User: What surface does this nanobody cover on its target, a DUF3892 domain-containing protein from Paenibacillus xerothermodurans?

Target: MGPHTVNPNKAIIRAVHYDNGAIGAVQFQNGAVADIAHAIGMAEAGMIEDVNTGRNREGQKTLRSYPDGDPSNNLSNLPRF

Starting nanobody: QVQLVESGGGLVQTGGSLRLSCAASGRPLSDFSMGWFRQAPGKEREFVSSITWNGDMTFYANSVKGRFTISRDNAKNTVYLQMNSLKAEDTAVYYCAAIDNPYFLSSDASYYDYWGQGTQVTVSS

Modelled complex:
């Protein structure tokens, strides 16, 4: 068994694009890219593995790593594009 | 260079179903990710659904999830929106739209490069 046991019905983020220090888009393992607003909607619908949503100081929704203790799935540790 | 034409709209009672079609010409739909948007009178255009070029990822606005299904048939150069359990609040002009990138998904209308003229859906009680 590899380092991840994944739900085959959920998307897996493999890379992150940053705009001005904040996530502006994510890329999934199938190559698809979603802008951050679309990705947050997907995360709220339970469609993305290992993430949830939160709010920043301005009250804006953000995409967050799920706190499971596995650093290999932290958004900040993913490749950038 | 791609033209999108929606069809299949009409008058339907609450609880009813319609299937919208969006036929493309000029370029193959496999070049694009696709979205459906809608606009009710006096309201801003809102996102309904999105789909990658091959259909391996789809997404829906919360207001339509479980009732609407986006699909595509690239051989017919057509994308569809199956609309079930229709409600009065679904009354709107429905637009299909294309992003000139087969794998880019967005709920933001400003990312969409090409738009159809729209088809009216009216849901009466």
């Amino acid at each position: 068994m590899g380092p991840h046991t994944v739900n085959p019905n959920k998307a897996i983020i493999r890379a992150v694009h940053y705009d001005n220090g904040a996530i502006g888009a994510v890329q999934f393992q199938n190559g698809a890219v979603a802008d951050i607003a679309h990705a947050i909607g997907m995360a709220e619908a339970g469609m993305i593995e290992d993430v949830n949503t939160g709010r920043n100081r301005e009250g804006q929704k953000t995409l967050r790593s799920y706190p499971d203790g596995d650093p290999s799935n932290n958004l900040s540790n993913l490749p950038r594009f | 260079q791609v033209q999108l034409v929606e069809s299949g709209g009409g008058l339907v009672q609450t609880g009813g179903s319609l299937r919208l079609s969006c036929a493309a010409s000029g370029r193959p739909l496999s070049d694009f990710s696709m979205g459906w948007f809608r606009q009710a009178p006096g309201k801003e255009r809102e996102f309904v659904s999105s789909i990658t070029w091959n259909g391996d990822m789809t997404f829906y606005a919360n207001s339509v999830k479980g009732r609407f299904t986006i699909s595509r048939d690239n051989a017919k150069n057509t994308v569809y929106l199956q609309m079930n359990s229709l409600k009065a609040e679904d009354t709107a002009v429905y637009y299909c739209a294309a992003i000139d990138n087969p794998y880019f998904l967005s709920s933001d209308a400003s990312y969409y490069d090409y738009w159809g003229q729209g088809t009216q859906v009216t849901v009466s009680s």

Reply: It covers a stretch of strand, target G31 to D35, and the neighbouring helix face bearing H38, G41 and M42. The binder's CDR3 loop pairs backbone to backbone with the strand, while CDR2 lies against the helix and reaches target F28, N30 and M47. Numbering is sequential along each chain and follows no antibody scheme. All structures and outcomes here are computed, with no measurements behind them.

User: The starting design is the first baseline. In CDR3, L105 rests on target A34 and H38 and forms backbone hydrogen bonds with V33 and D35, while binder S107 grazes D35 and H38. Is L105G+S107D bad news for binding?

Reply: Yes, predicted binding is far worse. No reliable bound arrangement emerges. Glycine removes the leucine's packing and loosens the backbone, while aspartate brings negative charge near target D35, so either could be responsible.

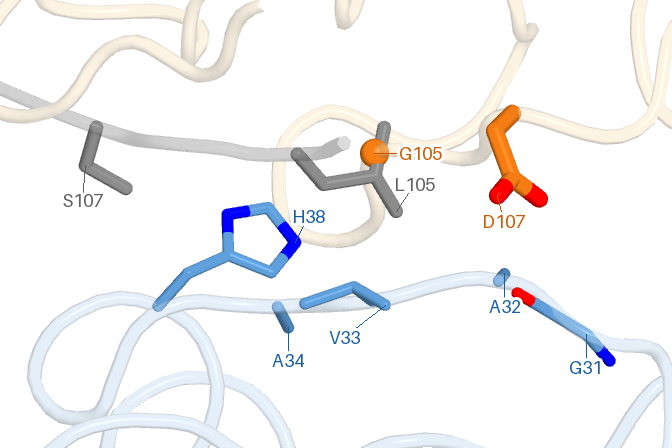
L105G+S107D is shown with old side chains in gray, new ones in orange, and target G31 to A34 and H38 in blue. Throughout, dashed lines are the polar contacts of just the one model drawn; some don't hold up in repeat predictions, and the text doesn't count them.

User: Binder S106, next to that leucine, hydrogen-bonds to target D35. Would L105I+S106F be a step backward?

Reply: Yes, modelled binding worsens sharply, and the binder's placement becomes uncertain. Isoleucine branches closer to the paired backbone, and phenylalanine cannot replace serine's hydrogen bond, but their effects cannot be separated here.

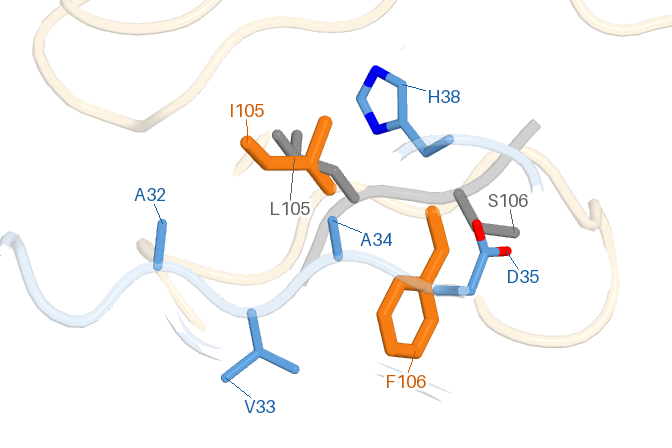
L105I+S106F appears beside target A32 to D35 and H38.

User: F59 in CDR2 lies against target H38, G41, M42 and M47. Describe what F59L does to predicted affinity.

Reply: Predicted affinity falls steeply, leaving no dependable complex to inspect. Target G41 has no side chain, which probably leaves a shallow hollow that a broad ring covers better than leucine does.

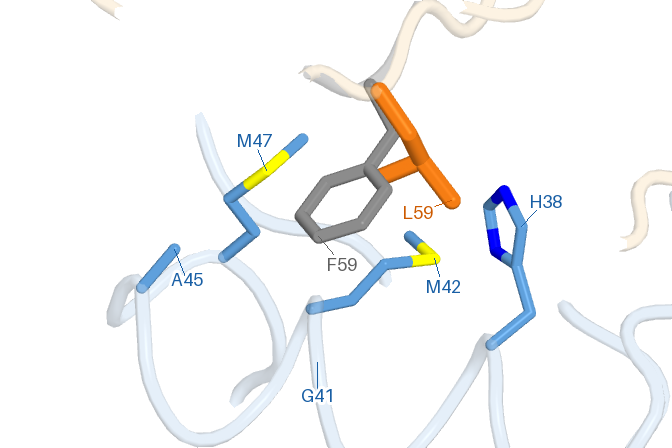
F59L is laid onto the earlier design's pose, near target H38, G41, M42, A45 and M47.

User: I'm deciding whether to order F59I, at the same helix contact. Does this mutant bind better or worse than the baseline?

Reply: Much worse, by prediction, and its contacts cannot be assigned. With both leucine and isoleucine falling short, hydrophobicity alone seems insufficient without the ring's size and flatness.

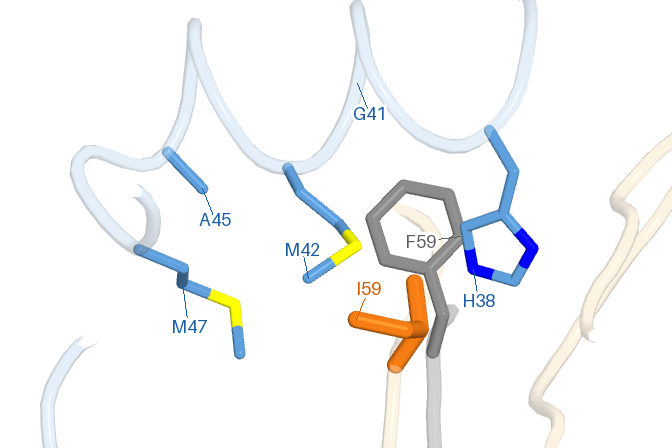
F59I is shown with target H38, G41, M42, A45 and M47.

User: In CDR3, F104 leans on target V33 and D35, and binder S106 bonds to D35. Estimate whether F104Y+S106P improves, impairs or maintains binding.

Reply: It likely impairs binding severely. The model finds no convincing fit. Proline removes serine's hydroxyl and constrains the backbone beside the strand pairing, though tyrosine's added hydroxyl may also contribute.

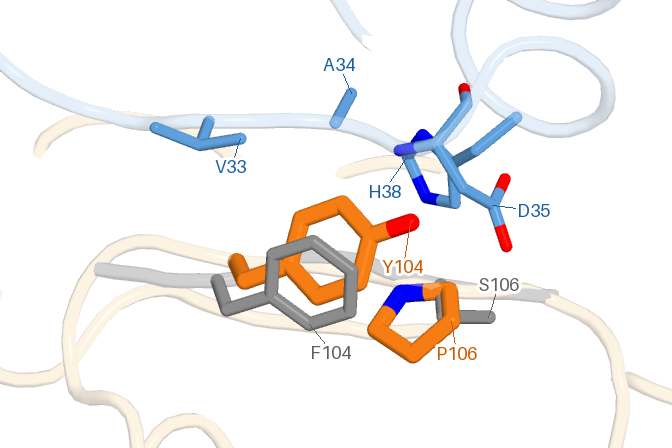
F104Y+S106P is overlaid on the earlier design's pose, beside target V33 to D35 and H38.

User: Binder S107 only brushes target D35 and H38. Is S107N bad news?

Reply: Yes, binding is predicted to weaken. The asparagine settles against target H38, so the contacts do not explain the loss. Closer contact need not make a better design.

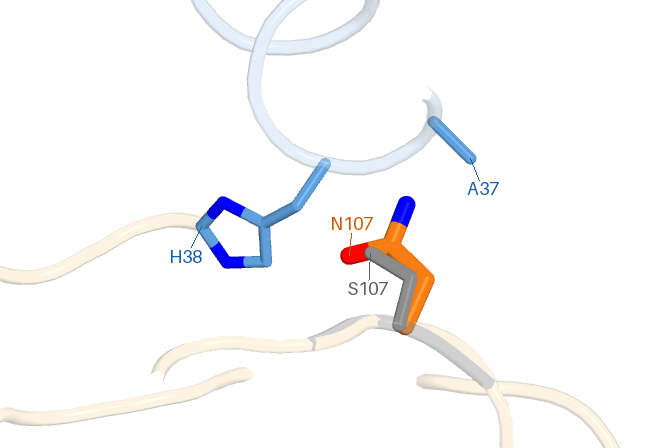
S107N is shown near target A37 and H38.

User: Would L105Q alone, replacing the binder's leucine against target A34 and H38, be a step backward?

Reply: Yes, a large one in the predictions, with no trustworthy placement. This mutant isolates position 105 and suggests that a polar amide is a poor substitute for leucine's nonpolar packing between strand and helix.

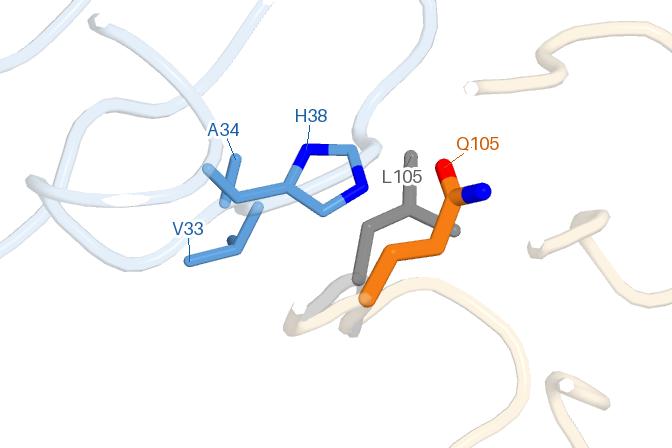
L105Q is superimposed on the earlier design's pose, with target V33, A34 and H38.

User: Y103 in CDR3 touches target G31 and A32, and its backbone bonds to V33. Describe the effect of Y103Q on predicted affinity.

Reply: Predicted affinity rises, making this mutant the baseline. Glutamine keeps those contacts and adds a hydrogen bond to the backbone of target N30. A slimmer polar side chain may suit this spot, where loop meets strand, better than a bulky ring.

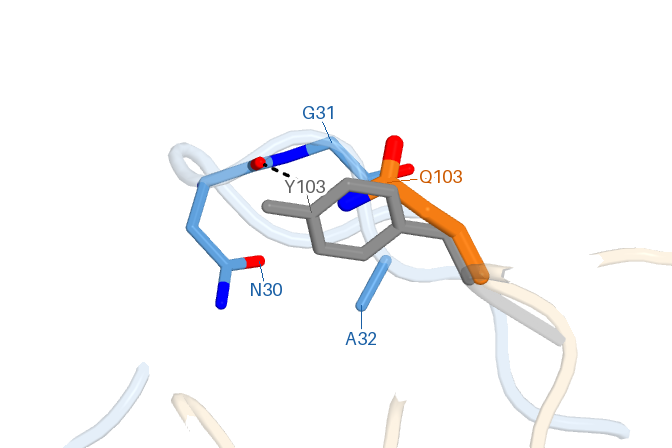
Y103Q appears alongside target N30, G31 and A32.

User: In CDR2, W53 has no lasting target contact, and D56 hydrogen-bonds to target N30. If I order W53R+D56G, should I expect better or worse binding than the baseline?

Reply: Worse; expected binding drops greatly, and the complex is poorly defined. Losing the aspartate's bond could matter, or the tryptophan might support the loop's shape without touching the target.

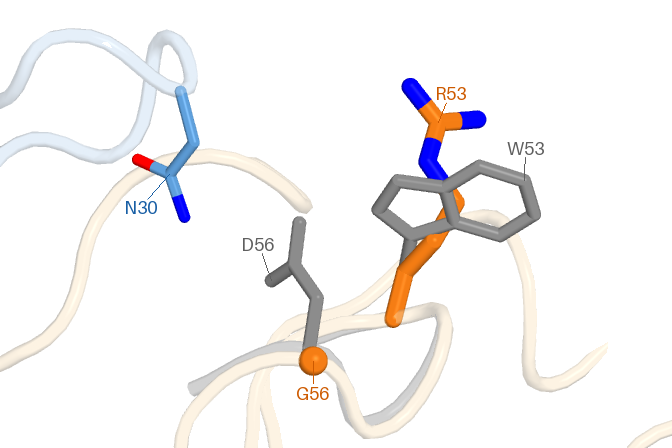
W53R+D56G is laid onto the earlier design's pose, near target N30.

User: With Y103Q in place, binder F59 still covers target H38, G41, M42 and M47. Estimate whether F59L improves, impairs or maintains binding now.

Reply: It likely impairs binding. Leucine holds on to target H38, G41 and M42 but loses M47, supporting the idea that the ring is needed to span the whole patch.

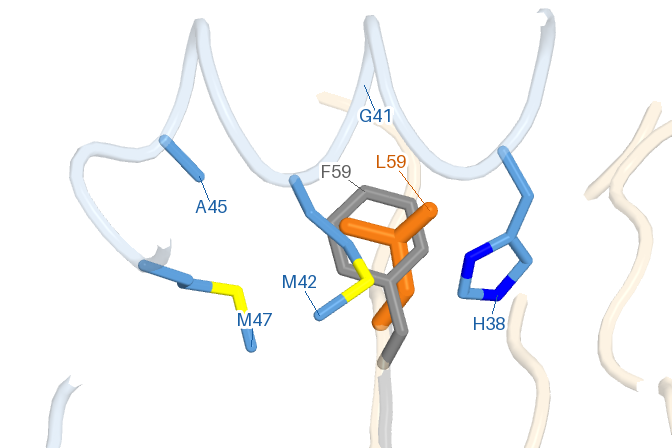
F59L is shown against target H38, G41, M42, A45 and M47.

User: D108 and Y111 in CDR3 both skim target D35. Is D108S+Y111K bad news for binding?

Reply: No, it's good news: predicted binding improves, and both changes join Y103Q in the baseline. Binder K111 forms a salt bridge with target D35, while binder S108 lightly touches D35 and A37. Adding a positive charge and removing a negative one plausibly both suit that aspartate, though neither change is tested alone.

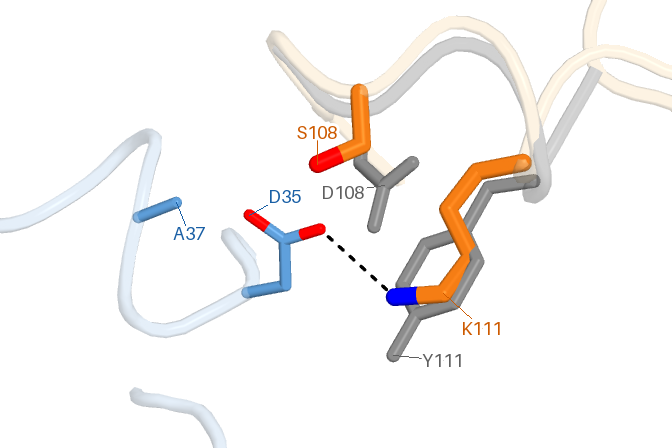
D108S+Y111K appears with target D35 and A37.

User: N101 in CDR3 makes no consistent contact with the target. Would N101D be a step backward?

Reply: No, the prediction is more like standing still. The aspartate also stays clear of the target, probably explaining why its charge matters little. The baseline keeps N101.

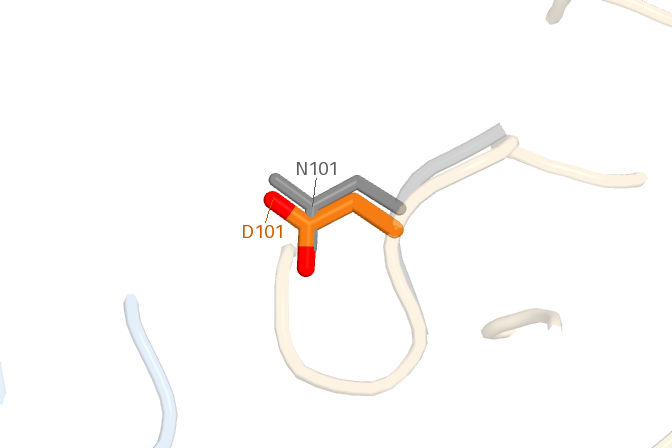
N101D is shown with no target residue close enough to draw.

User: Describe what happens to predicted affinity with L105K, at the binder's contact with target A34 and H38.

Reply: Predicted affinity falls a long way, and no clear binding mode remains. Lysine has a long hydrocarbon stem, but its charged tip is probably costly to bury where leucine sits.

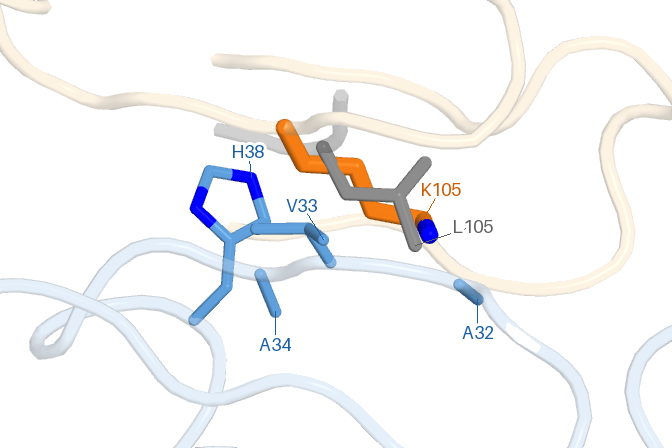
L105K is shown beside target A32, V33, A34 and H38.

User: T52 in CDR2 just reaches target A32. I'm considering ordering T52L. Does it bind better or worse than the baseline?

Reply: Better; computed binding improves, and T52L is carried forward. Leucine packs against target A32, although binder Q103 loses contact with target G31. The longer nonpolar side chain probably fills space over the small alanine that threonine leaves open.

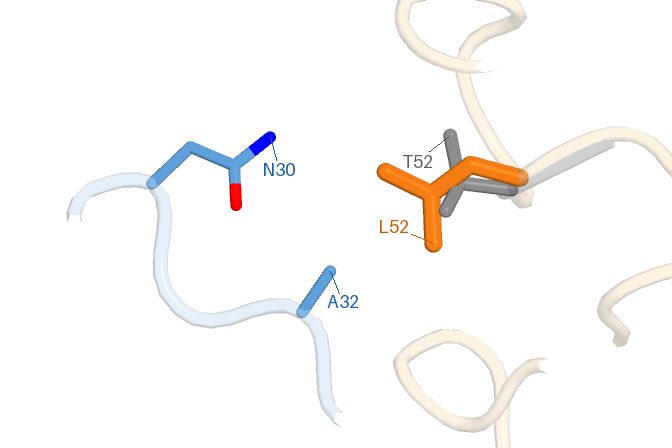
T52L appears near target N30 and A32.

User: Binder L105 still touches target A34 and H38, with backbone bonds to V33 and D35. Estimate whether L105Y improves, impairs or maintains binding.

Reply: It likely impairs binding greatly. Tyrosine contacts target H38 and M42 and keeps the V33 bond, but loses the A34 contact and the backbone bond to D35. Binder S107 gains hydrogen bonds to target H38, apparently without compensating. The larger ring may pry part of CDR3 off the strand.

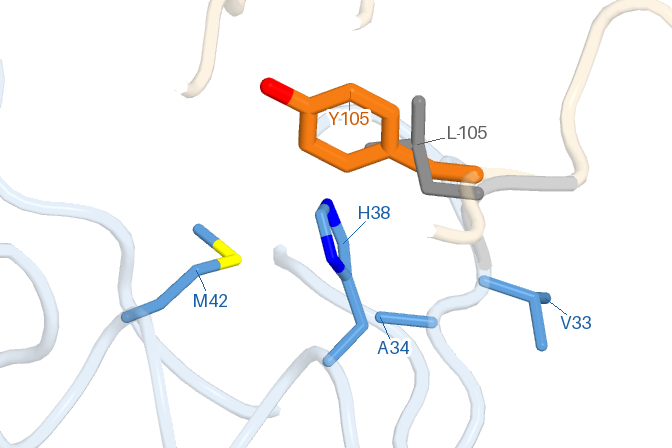
L105Y is shown with target V33, A34, H38 and M42.

User: Binder Q103 now rests on target A32 with its backbone bonded to V33, and binder S106 bonds to target D35. Is Q103T+S106T bad news?

Reply: No, neither good nor bad: predicted binding is about the same, and the baseline stays. Both hydrogen bonds survive, though position 103 no longer packs against target A32, nor binder S107 against target H38. Threonine's hydroxyl seems able to stand in for serine's at 106.

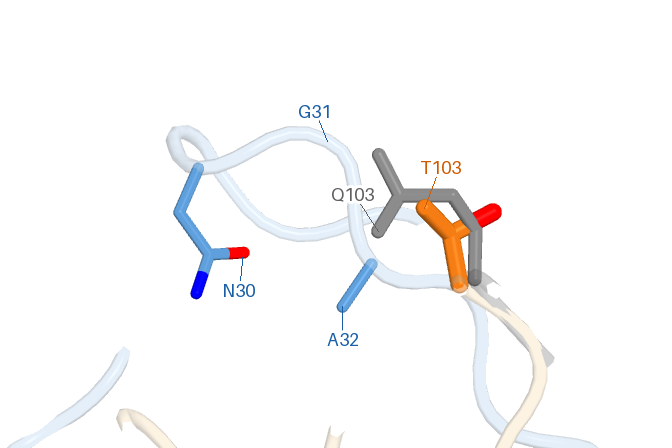
Q103T is shown beside target N30, G31 and A32.

User: Would S106Q, replacing the binder's hydroxyl that bonds to target D35, be a step backward?

Reply: Yes, modelled binding is far weaker. Glutamine touches target D35 without hydrogen-bonding to it, and D35 also loses its packing with binder F104 and its salt bridge with binder K111. The longer side chain probably crowds the whole arrangement.

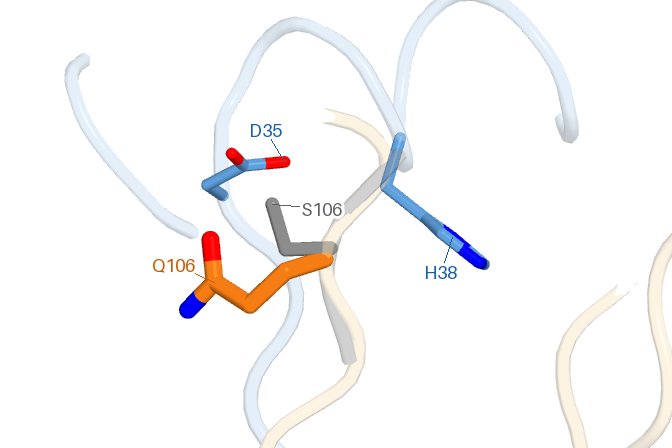
S106Q appears with target D35 and H38.

User: Which design comes out best overall?

Reply: The one carrying T52L+Y103Q+D108S+Y111K. It is predicted to bind far better than the start, and its interface is modelled with confidence.

Final nanobody: QVQLVESGGGLVQTGGSLRLSCAASGRPLSDFSMGWFRQAPGKEREFVSSILWNGDMTFYANSVKGRFTISRDNAKNTVYLQMNSLKAEDTAVYYCAAIDNPQFLSSSASKYDYWGQGTQVTVSS

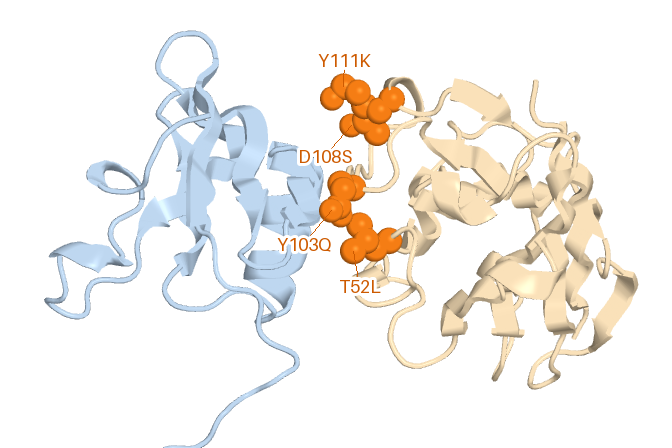
The whole final complex shows the target in pale blue and the binder in pale orange, with side chains that differ from the start as orange spheres.

User: What does this target want from a binder?

Reply: The predictions favor a CDR3 whose backbone pairs with target V33 and D35 through binder positions 103 and 105. Glutamine does better than tyrosine at 103, and leucine suits 105, against target A34 and H38. Around target D35, they favor a small hydroxyl side chain at binder 106, and lysine at 111 together with serine at 108. In CDR2, they favor phenylalanine at 59, spanning the helix and target M47, and leucine at 52, over target A32. Binder S50 and F104 also contact the target, but no mutant isolates their contributions.

The predictions argue against polar, charged or bulky aromatic replacements at binder 105, smaller aliphatic ones at 59, and amides at 106 or 107. Phenylalanine or proline at 106 and W53R+D56G also look best avoided, though that evidence comes only from paired changes.